# Designing a nanobody against immunity protein Imm1

The target is immunity protein Imm1 from Thermoactinomyces.

Target sequence: MKNYELSIQNKSKVISNPTWEKVYEVLESLDGKKVSQASLKIEDVGFMTVAGGEFIEEKGQRVYIVEFFDENGDFNTLLNPNGDPDEYFFLATGQIATDIADIHLGGFQEVVHAMKYFYQTRELSNDLDWE

Starting nanobody, numbered sequentially along the chain: QVQLVESGGGSVQAGGSLRLSCAASGSLSSFDGLGWFRQAPGKEREGVAALNSARGKPYYADSVKGRFTVSLDNAKNTVYLQMNSLKPEDTALYYCAASPRWGYVVFHAEVYPYWGQGTQVTVSA

Here is the predicted structure of the unmutated complex.
Amino acid sequence: MKNYELSIQNKSKVISNPTWEKVYEVLESLDGKKVSQASLKIEDVGFMTVAGGEFIEEKGQRVYIVEFFDENGDFNTLLNPNGDPDEYFFLATGQIATDIADIHLGGFQEVVHAMKYFYQTRELSNDLDWE
Amino acid sequence: QVQLVESGGGSVQAGGSLRLSCAASGSLSSFDGLGWFRQAPGKEREGVAALNSARGKPYYADSVKGRFTVSLDNAKNTVYLQMNSLKPEDTALYYCAASPRWGYVVFHAEVYPYWGQGTQVTVSA
């Protein structure tokens, strides 16, 4: 059985072997202000980070990045297939804000799908686009 | 396979300046993320500055913003950290780090596969 570790806001809080319901609760709490980053690490697999959560008027929703890092050095980022590759948003992603390309900003539905699939299968969902 | 070597550390009085250099054995043009981290005795390693070299965009921890500047000289294959208005709290071992890809969670150390050995900066009151 592999150990899971949920870390919140650059490890200011760490939860060992969280339930999915706890992971979902943490994802829902991301507001891009008080809490803007959470990561789920799975032993011998890697970790998936969700960051952001700020509401963007131009998009009419909260936006997030999802990044995956495995133990083999692979690095994957969730794609927004409708994003503009030349547009950037300055958003909090943990300790500080950074410029995030529109092509990497997803909505909450995509975040939950990505993290739930990873939680359950330890893999990236092929129903989403990754680079 | 890429080696990073920091230099330019030393002792300085508060208010002074130092410029750290990080030379790479391979081309830094293959790395989109360049970072400076530091670790003071008894403390966890923390991010200081990072550079998205593909976009030319620097990022700084709040504690150093306005005092430190990160830059890249591609011709010299070297990344720099200019440290001005140094404080005793800046005393630490400073590390250079590099990643082939830019991670949006700035100062997420696990993103960086390549690290130098560190250079000591000591700031006396």
């Amino acid at each position: 059985m592999k150990n899971y570790e949920l870390s919140i806001q650059n490890k200011s809080k760490v939860i060992s072997n969280p339930t999915w319901e706890k992971v979902y609760e943490v994802l829902e709490s991301l507001d891009g202000k008080k809490v803007s980053q959470a990561s789920l690490k799975i032993e011998d697999v890697g970790f998936m980070t969700v960051a952001g959560g700020e509401f963007i008027e131009e998009k009419g929703q909260r936006v997030y990045i999802v990044e995956f890092f495995d133990e083999n050095g692979d690095f994957n980022t969730l794609l927004n297939p409708n994003g503009d590759p030349d547009e950037y948003f300055f958003l909090a992603t943990g300790q500080i804000a950074t410029d995030i390309a529109d092509i990497h900003l997803g909505g909450f539905q995509e975040v939950v799908h990505a993290m739930k699939y990873f939680y359950q299968t330890r893999e990236l969902s092929n129903d989403l686009d990754w680079e | 396979q890429v080696q990073l070597v920091e230099s330019g550390g030393g002792s300085v009085q508060a208010g002074g300046s130092l410029r750290l250099s990080c030379a790479a054995s391979g081309s830094l043009s293959s790395f989109d993320g360049l970072g400076w981290f530091r670790q003071a005795p008894g403390k966890e390693r923390e991010g200081v500055a990072a550079l998205n070299s593909a976009r030319g965009k620097p990022y700084y921890a709040d504690s150093v913003k306005g005092r430190f500047t990160v830059s890249l000289d591609n011709a010299k294959n070297t990344v720099y950290l200019q440290m001005n208005s140094l404080k005793p709290e800046d005393t630490a071992l400073y590390y250079c780090a590099a990643s082939p890809r830019w991670g949006y969670v700035v100062f997420h150390a696990e993103v960086y596969p390549y690290w130098g050995q560190g250079t000591q900066v000591t700031v006396s009151a």

All structures and changes in binding described here are computed predictions, and none has been checked by experiment.

## Step 1: Y59D, F107Y, E110Y

The binder's Y59, in CDR2, hydrogen-bonds to target T98 and D99. In CDR3, F107 rests on target I96, while E110 forms a salt bridge with K11 and touches F47. What happens when all three are swapped?

Result: The combination is predicted to weaken binding greatly and is discarded. No reliable pose emerges. Losing the salt bridge and putting an acid near target D99 are plausible costs, but neither is tested alone.

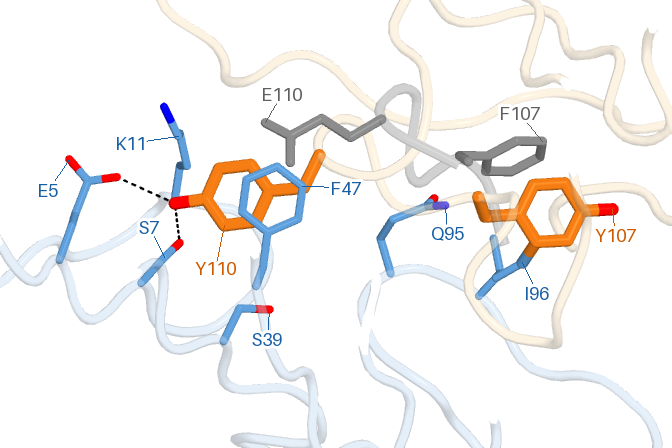
E110Y and F107Y near target K11, F47 and I96, with old side chains gray, new ones orange and target residues blue. Here and below, any dashes link polar atoms that lie close in one sampled model; the description keeps to bonds found in a majority of the models.

## Step 2: Y59R, W102Y, Y104D

In CDR3, W102 only grazes the target. Y104 packs against target I65, E67, T98, D99, I100 and H104 and makes several hydrogen bonds. How does replacing both, along with Y59, turn out?

Result: The design is far inferior by the score, with no dependable pose. A short, charged aspartate probably cannot fill the tyrosine's place, though the other swaps may contribute.

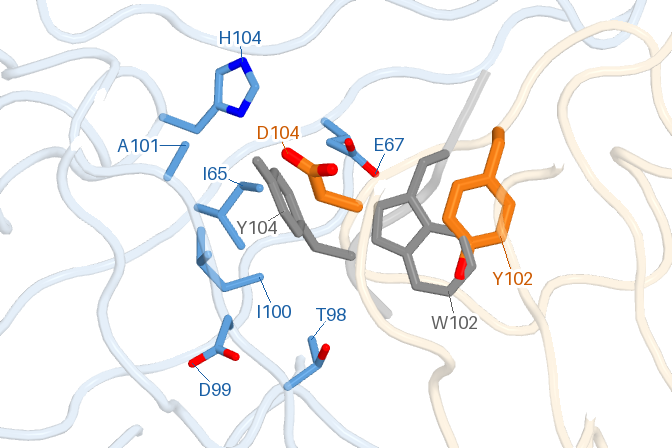
Y104D and W102Y with target I65, E67, I100 and H104.

## Step 3: R101M

The binder's R101, in CDR3, lies against target F75. What does an uncharged methionine do there?

Result: It is predicted to diminish binding sharply. M101 still touches F75, while elsewhere some contacts form and others vanish, including two with target D99. The local contacts do not explain so large a drop.

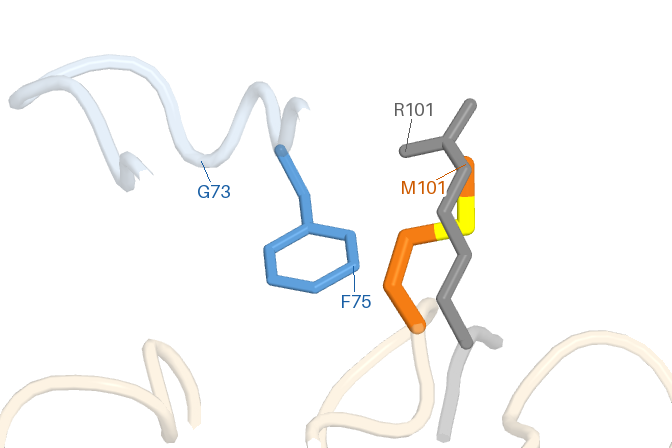
R101M beside target G73 and F75.

## Step 4: R101S, Y104F, F107Y

These swaps shorten the residue on target F75, remove the hydroxyl from the ring by target H104, and add one to the ring on target I96. What is the net effect?

Result: Binding is predicted to weaken severely, and the binder cannot be placed with confidence. Y104's hydroxyl may matter, but this step cannot isolate it.

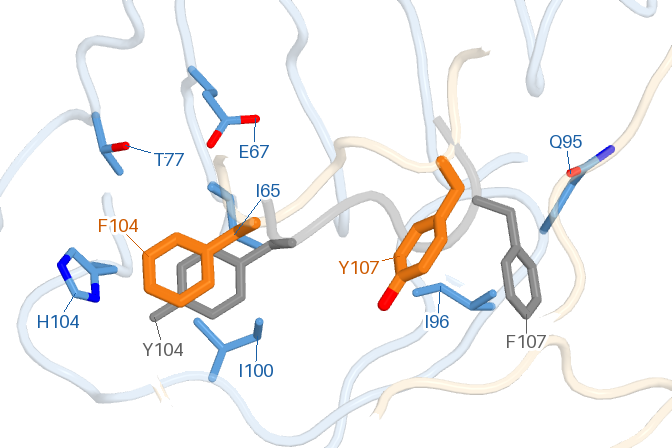
Y104F and F107Y with target I65, I96, I100 and H104.

## Step 5: H108L

The binder's H108, in CDR3, packs against F47 on a target strand. How does leucine compare?

Result: Leucine is predicted to strengthen binding, and this design replaces the start as the current lead. L108 keeps the F47 contact, and a nonpolar side chain probably suits that ring better than histidine does.

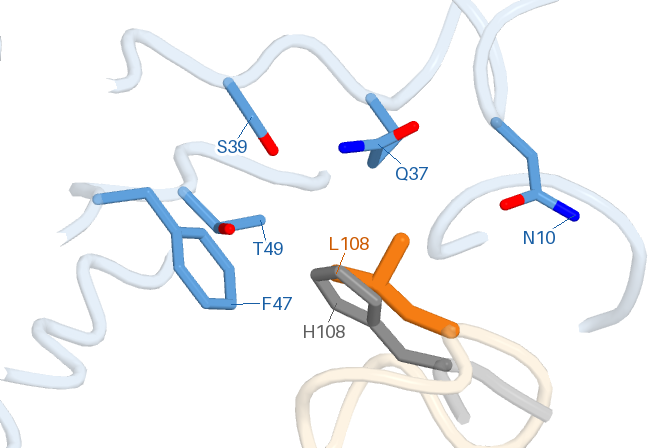
H108L with target N10, Q37 and F47.

## Step 6: V105I

The binder's V105, in CDR3, touches target Q37. What comes of one extra carbon?

Result: A large loss of binding is predicted, so valine stays. I105 reaches target T49 and A51 as well as Q37. The added contacts may reflect crowding against the strands.

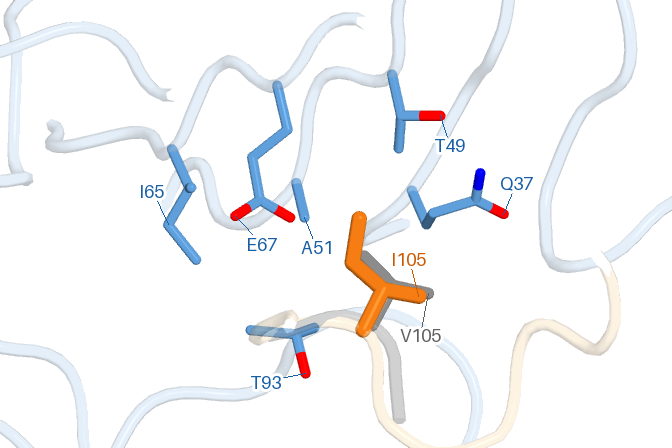
V105I facing target Q37, T49 and A51.

## Step 7: S99R

The binder's S99, in CDR3, has no consistent target contact. How does a long, positive side chain fare?

Result: The swap is far inferior to the current lead by the score. R99 merely brushes target F69 and F75. Binder V111 and P113 gain contacts, but R55 and Y59 lose some, suggesting an unfavorable shift in this design's pose.

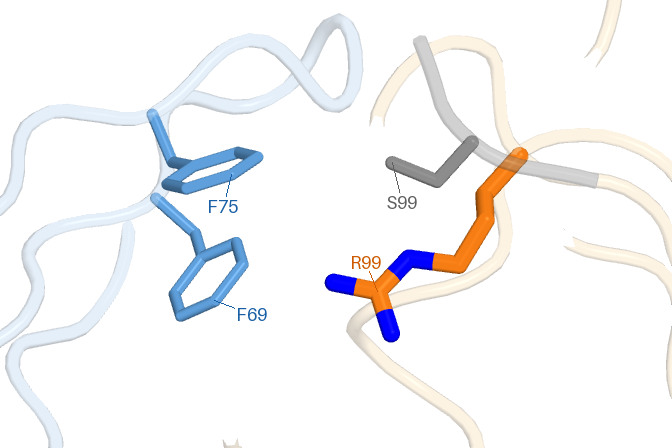
S99R near target F69 and F75.

## Step 8: F107S, A109P, P113K

The binder's F107 now lies on Q95 and I96 in a target loop, while A109 and P113 make no lasting contact. What do these three CDR3 swaps do together?

Result: They are predicted to boost binding, and all three join the current lead. S107 keeps the packing and hydrogen-bonds to the backbone of Q95, as does the backbone of binder framework residue G47. K113 forms a salt bridge with target D74. P109 has no steady contact but may stiffen CDR3. The credit cannot be divided.

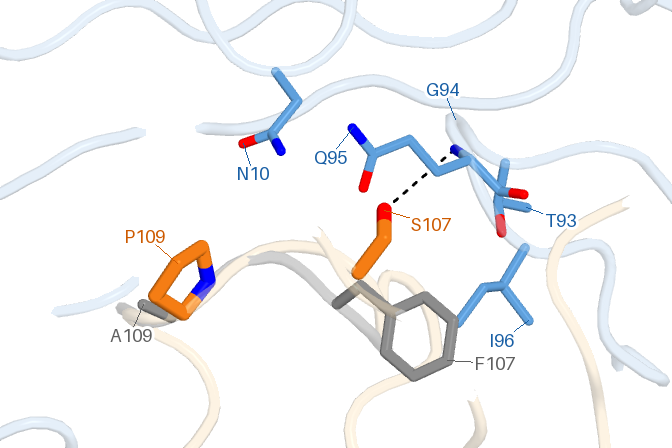
F107S and A109P by target N10, Q95 and I96.

## Step 9: W102F, Y104K, S107N

The binder's W102 skims target F75 and T98, Y104 sits among I65, I100 and H104, and S107 bonds to Q95. What follows from changing all three?

Result: The trio is predicted to diminish binding and is dropped. F102 still skims F75. K104 keeps much of the packing but loses hydrogen bonds to target A101 and H104, and N107 loses the bond to Q95. Those missing bonds are a likely cause.

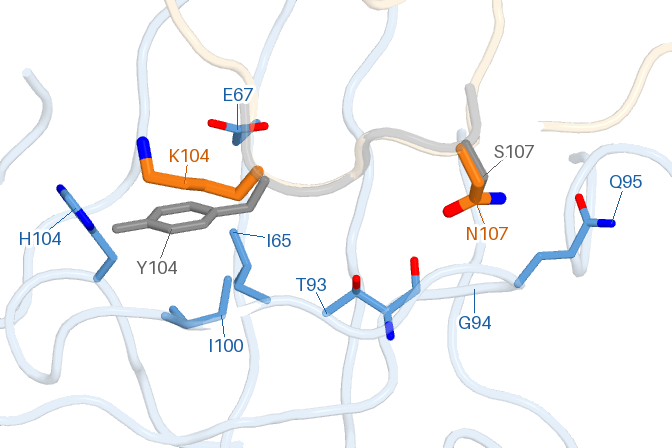
Y104K and S107N with target I65, Q95, I100 and H104.

## Step 10: S99R

The binder's S99 still has no steady partner. What does arginine do in the design carrying the step 8 swaps?

Result: Here it is superior by the score and enters the current lead. R99 again only brushes target F69 and F75, and binder V105 gains a contact with T49. The contacts do not account for the reversal from step 7, which suggests that the surrounding loop sequence matters.

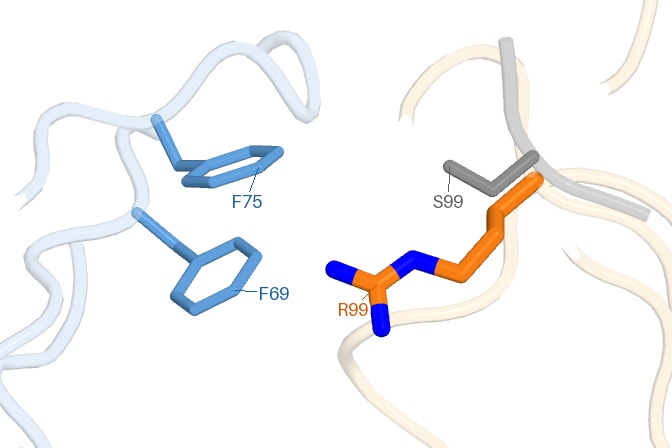
S99R alongside target F69 and F75.

## Step 11: Y59V

The binder's Y59 packs on target F90, T98 and D99 and hydrogen-bonds to D99. What is the effect of valine?

Result: Valine is predicted to weaken binding, so tyrosine remains. V59 touches F90 and I96 but no longer T98 or D99, and binder K57 loses its salt bridge to D99. The tyrosine's reach and hydroxyl appear to secure this edge.

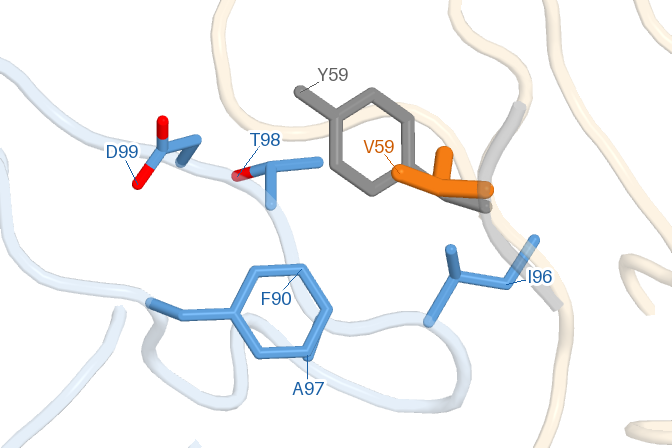
Y59V with target F90, I96, T98 and D99.

## Step 12: L108F

In the current lead, L108 contacts target N10 and Q37. How does an aromatic ring compare?

Result: Predicted binding is about the same, and leucine is retained. F108 adds contacts with target K11, S39 and F47, so there seems to be room for bulk but little reward.

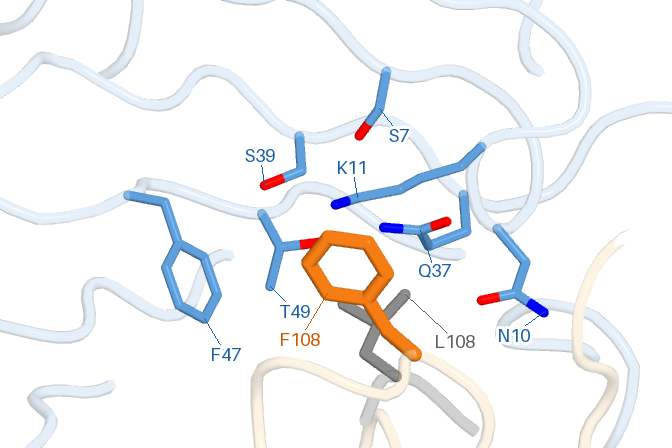
L108F among target N10, K11, Q37, S39 and F47.

## Step 13: S107D

The binder's S107 touches target Q95 and I96 and bonds to the Q95 backbone. What does a negative charge change?

Result: The two designs are level by the score, and serine stays. D107 keeps that bond and adds others to target N10 and Q37, while binder G47 loses its bond to Q95. Gains and losses may cancel.

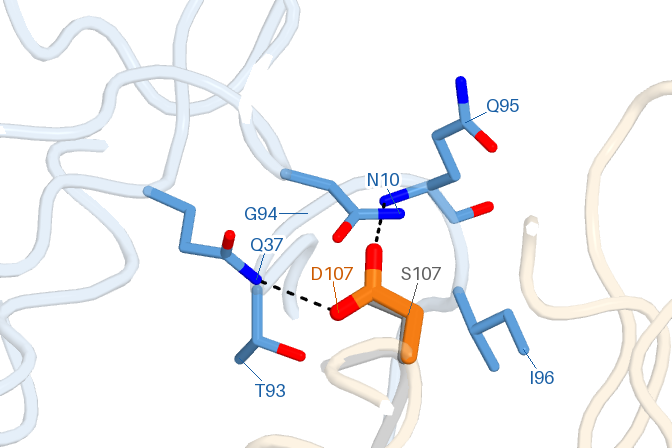
S107D with target N10, Q37, Q95 and I96.

## Step 14: R101I

The binder's R101 now both packs on target F75 and hydrogen-bonds to its backbone. How does isoleucine fare?

Result: Binding is predicted to hold steady, and the swap is not adopted. I101 keeps only the packing, so the charge and hydrogen bond seem dispensable here. Methionine's poor showing in an earlier background remains unexplained.

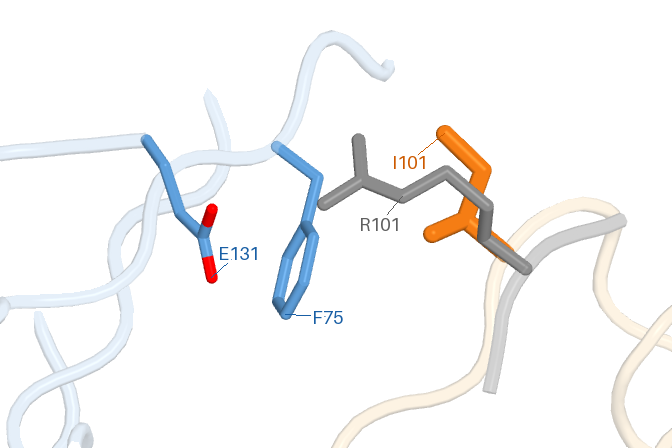
R101I near target F75 and E131.

## Step 15: G103D

The binder's G103, in CDR3, lightly touches target E67 and F75. What happens when it gains an acidic side chain?

Result: Aspartate is predicted to diminish binding, so glycine is kept. D103 packs on target F69 and F75 but lies close to E67, and binder Y104 loses its backbone bond to E67. Repulsion between the acids is a likely reason.

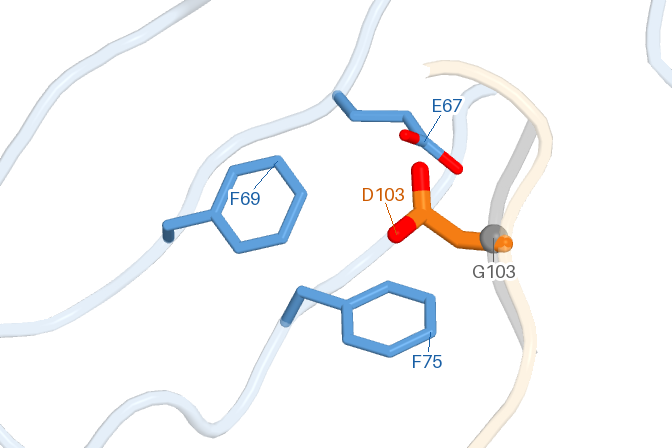
G103D beside target E67, F69 and F75.

## Step 16: V111W

The binder's V111, in CDR3, rests on target F47 and F69. How does tryptophan do against these rings?

Result: It is inferior by the score and is set aside. W111 keeps both contacts and extends to target T49 and E67, perhaps crowding a site that valine already fills.

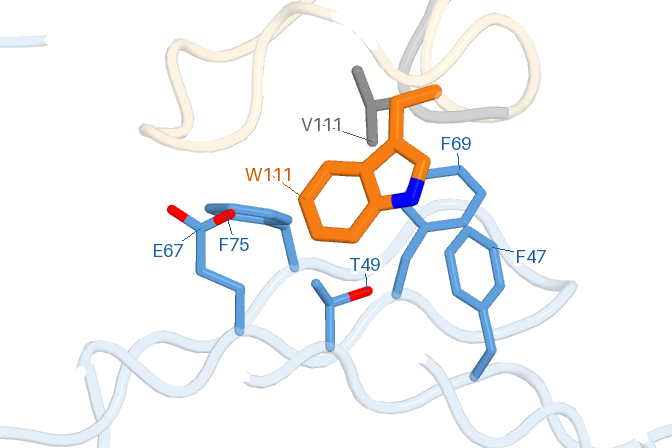
W111 replacing V111 against target F47, T49, E67 and F69.

## Step 17: R101S, S107G, E110V

The binder's R101 and S107 bond to the backbones of target F75 and Q95, and E110 pairs with target K11. What do three smaller residues yield?

Result: Together they are predicted to weaken binding and are not kept. S101 and V110 still pack on F75 and F47, but G107 makes only glancing contact. Both hydrogen bonds and the salt bridge disappear, which probably outweighs new contacts between binder E44 and target S12.

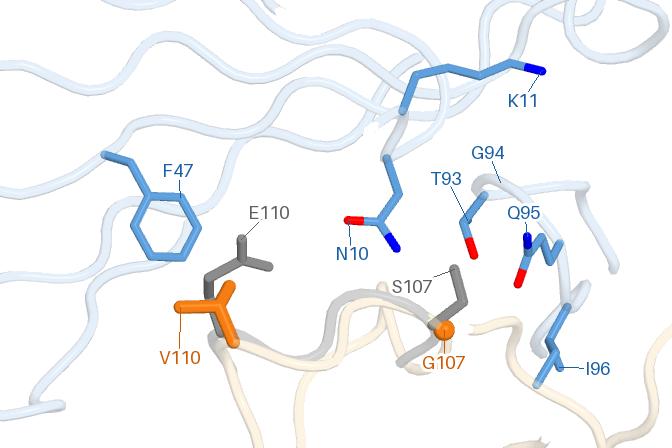
S107G and E110V with target K11, F47, Q95 and I96.

## Step 18: K113R

In the current lead, K113 only grazes target N72. Does arginine make a difference?

Result: No real change in binding is predicted, and lysine stays. R113 hydrogen-bonds to the backbone of N72, a contact that may be too peripheral to matter.

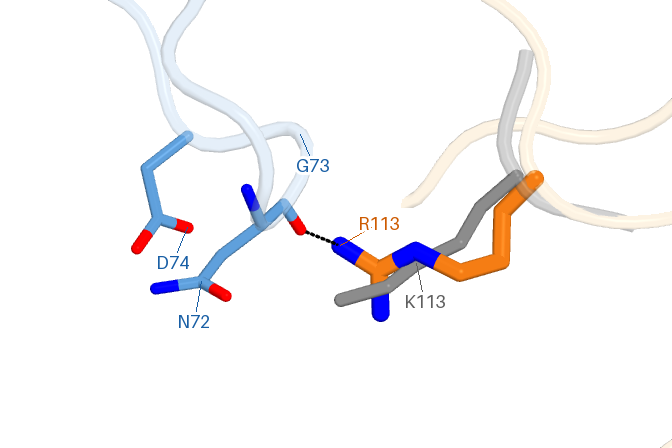
K113R near target N72, G73 and D74.

## What Imm1 wants from a binder

The best design is the one from step 10, carrying S99R, F107S, H108L, A109P and P113K. It has a confidently modelled interface and is predicted to bind far better than the start.

Final sequence: QVQLVESGGGSVQAGGSLRLSCAASGSLSSFDGLGWFRQAPGKEREGVAALNSARGKPYYADSVKGRFTVSLDNAKNTVYLQMNSLKPEDTALYYCAARPRWGYVVSLPEVYKYWGQGTQVTVSA

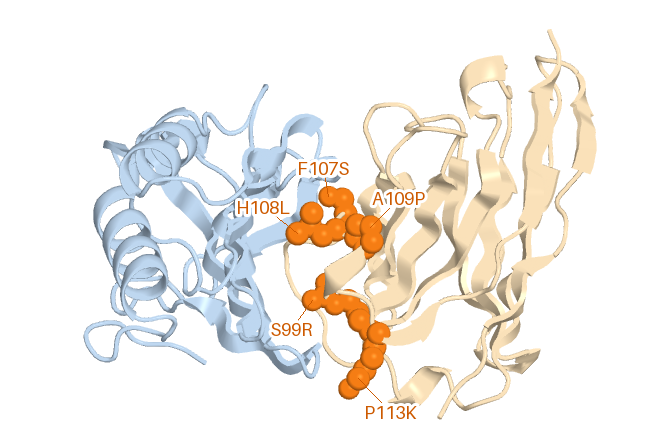
The final complex, with the target pale blue, the binder pale orange and the side chains that differ from the start as orange spheres.

The predictions favor an interface built around CDR3, with Y104 packed among target I65, D99, I100 and H104 and held by hydrogen bonds. Every design replacing it lost ground, though always alongside other swaps. In CDR2, they favor Y59, which reaches target D99 next to the salt bridge from binder K57.

Elsewhere the models prefer valine at binder positions 105 and 111, leucine or phenylalanine at 108, and serine or aspartate at 107 to bond with the backbone of target Q95. Binder V106 on target I96 and T98, and E110 paired with target K11, also carry the modelled interface, though neither was tested alone. Position 101 accepts arginine or isoleucine against target F75, while R99 helps only in the later background.

The predictions argue against extra bulk at binder positions 105 and 111, an acid at 103 beside target E67, and a short side chain at 59. More contacts alone do not reliably improve predicted binding.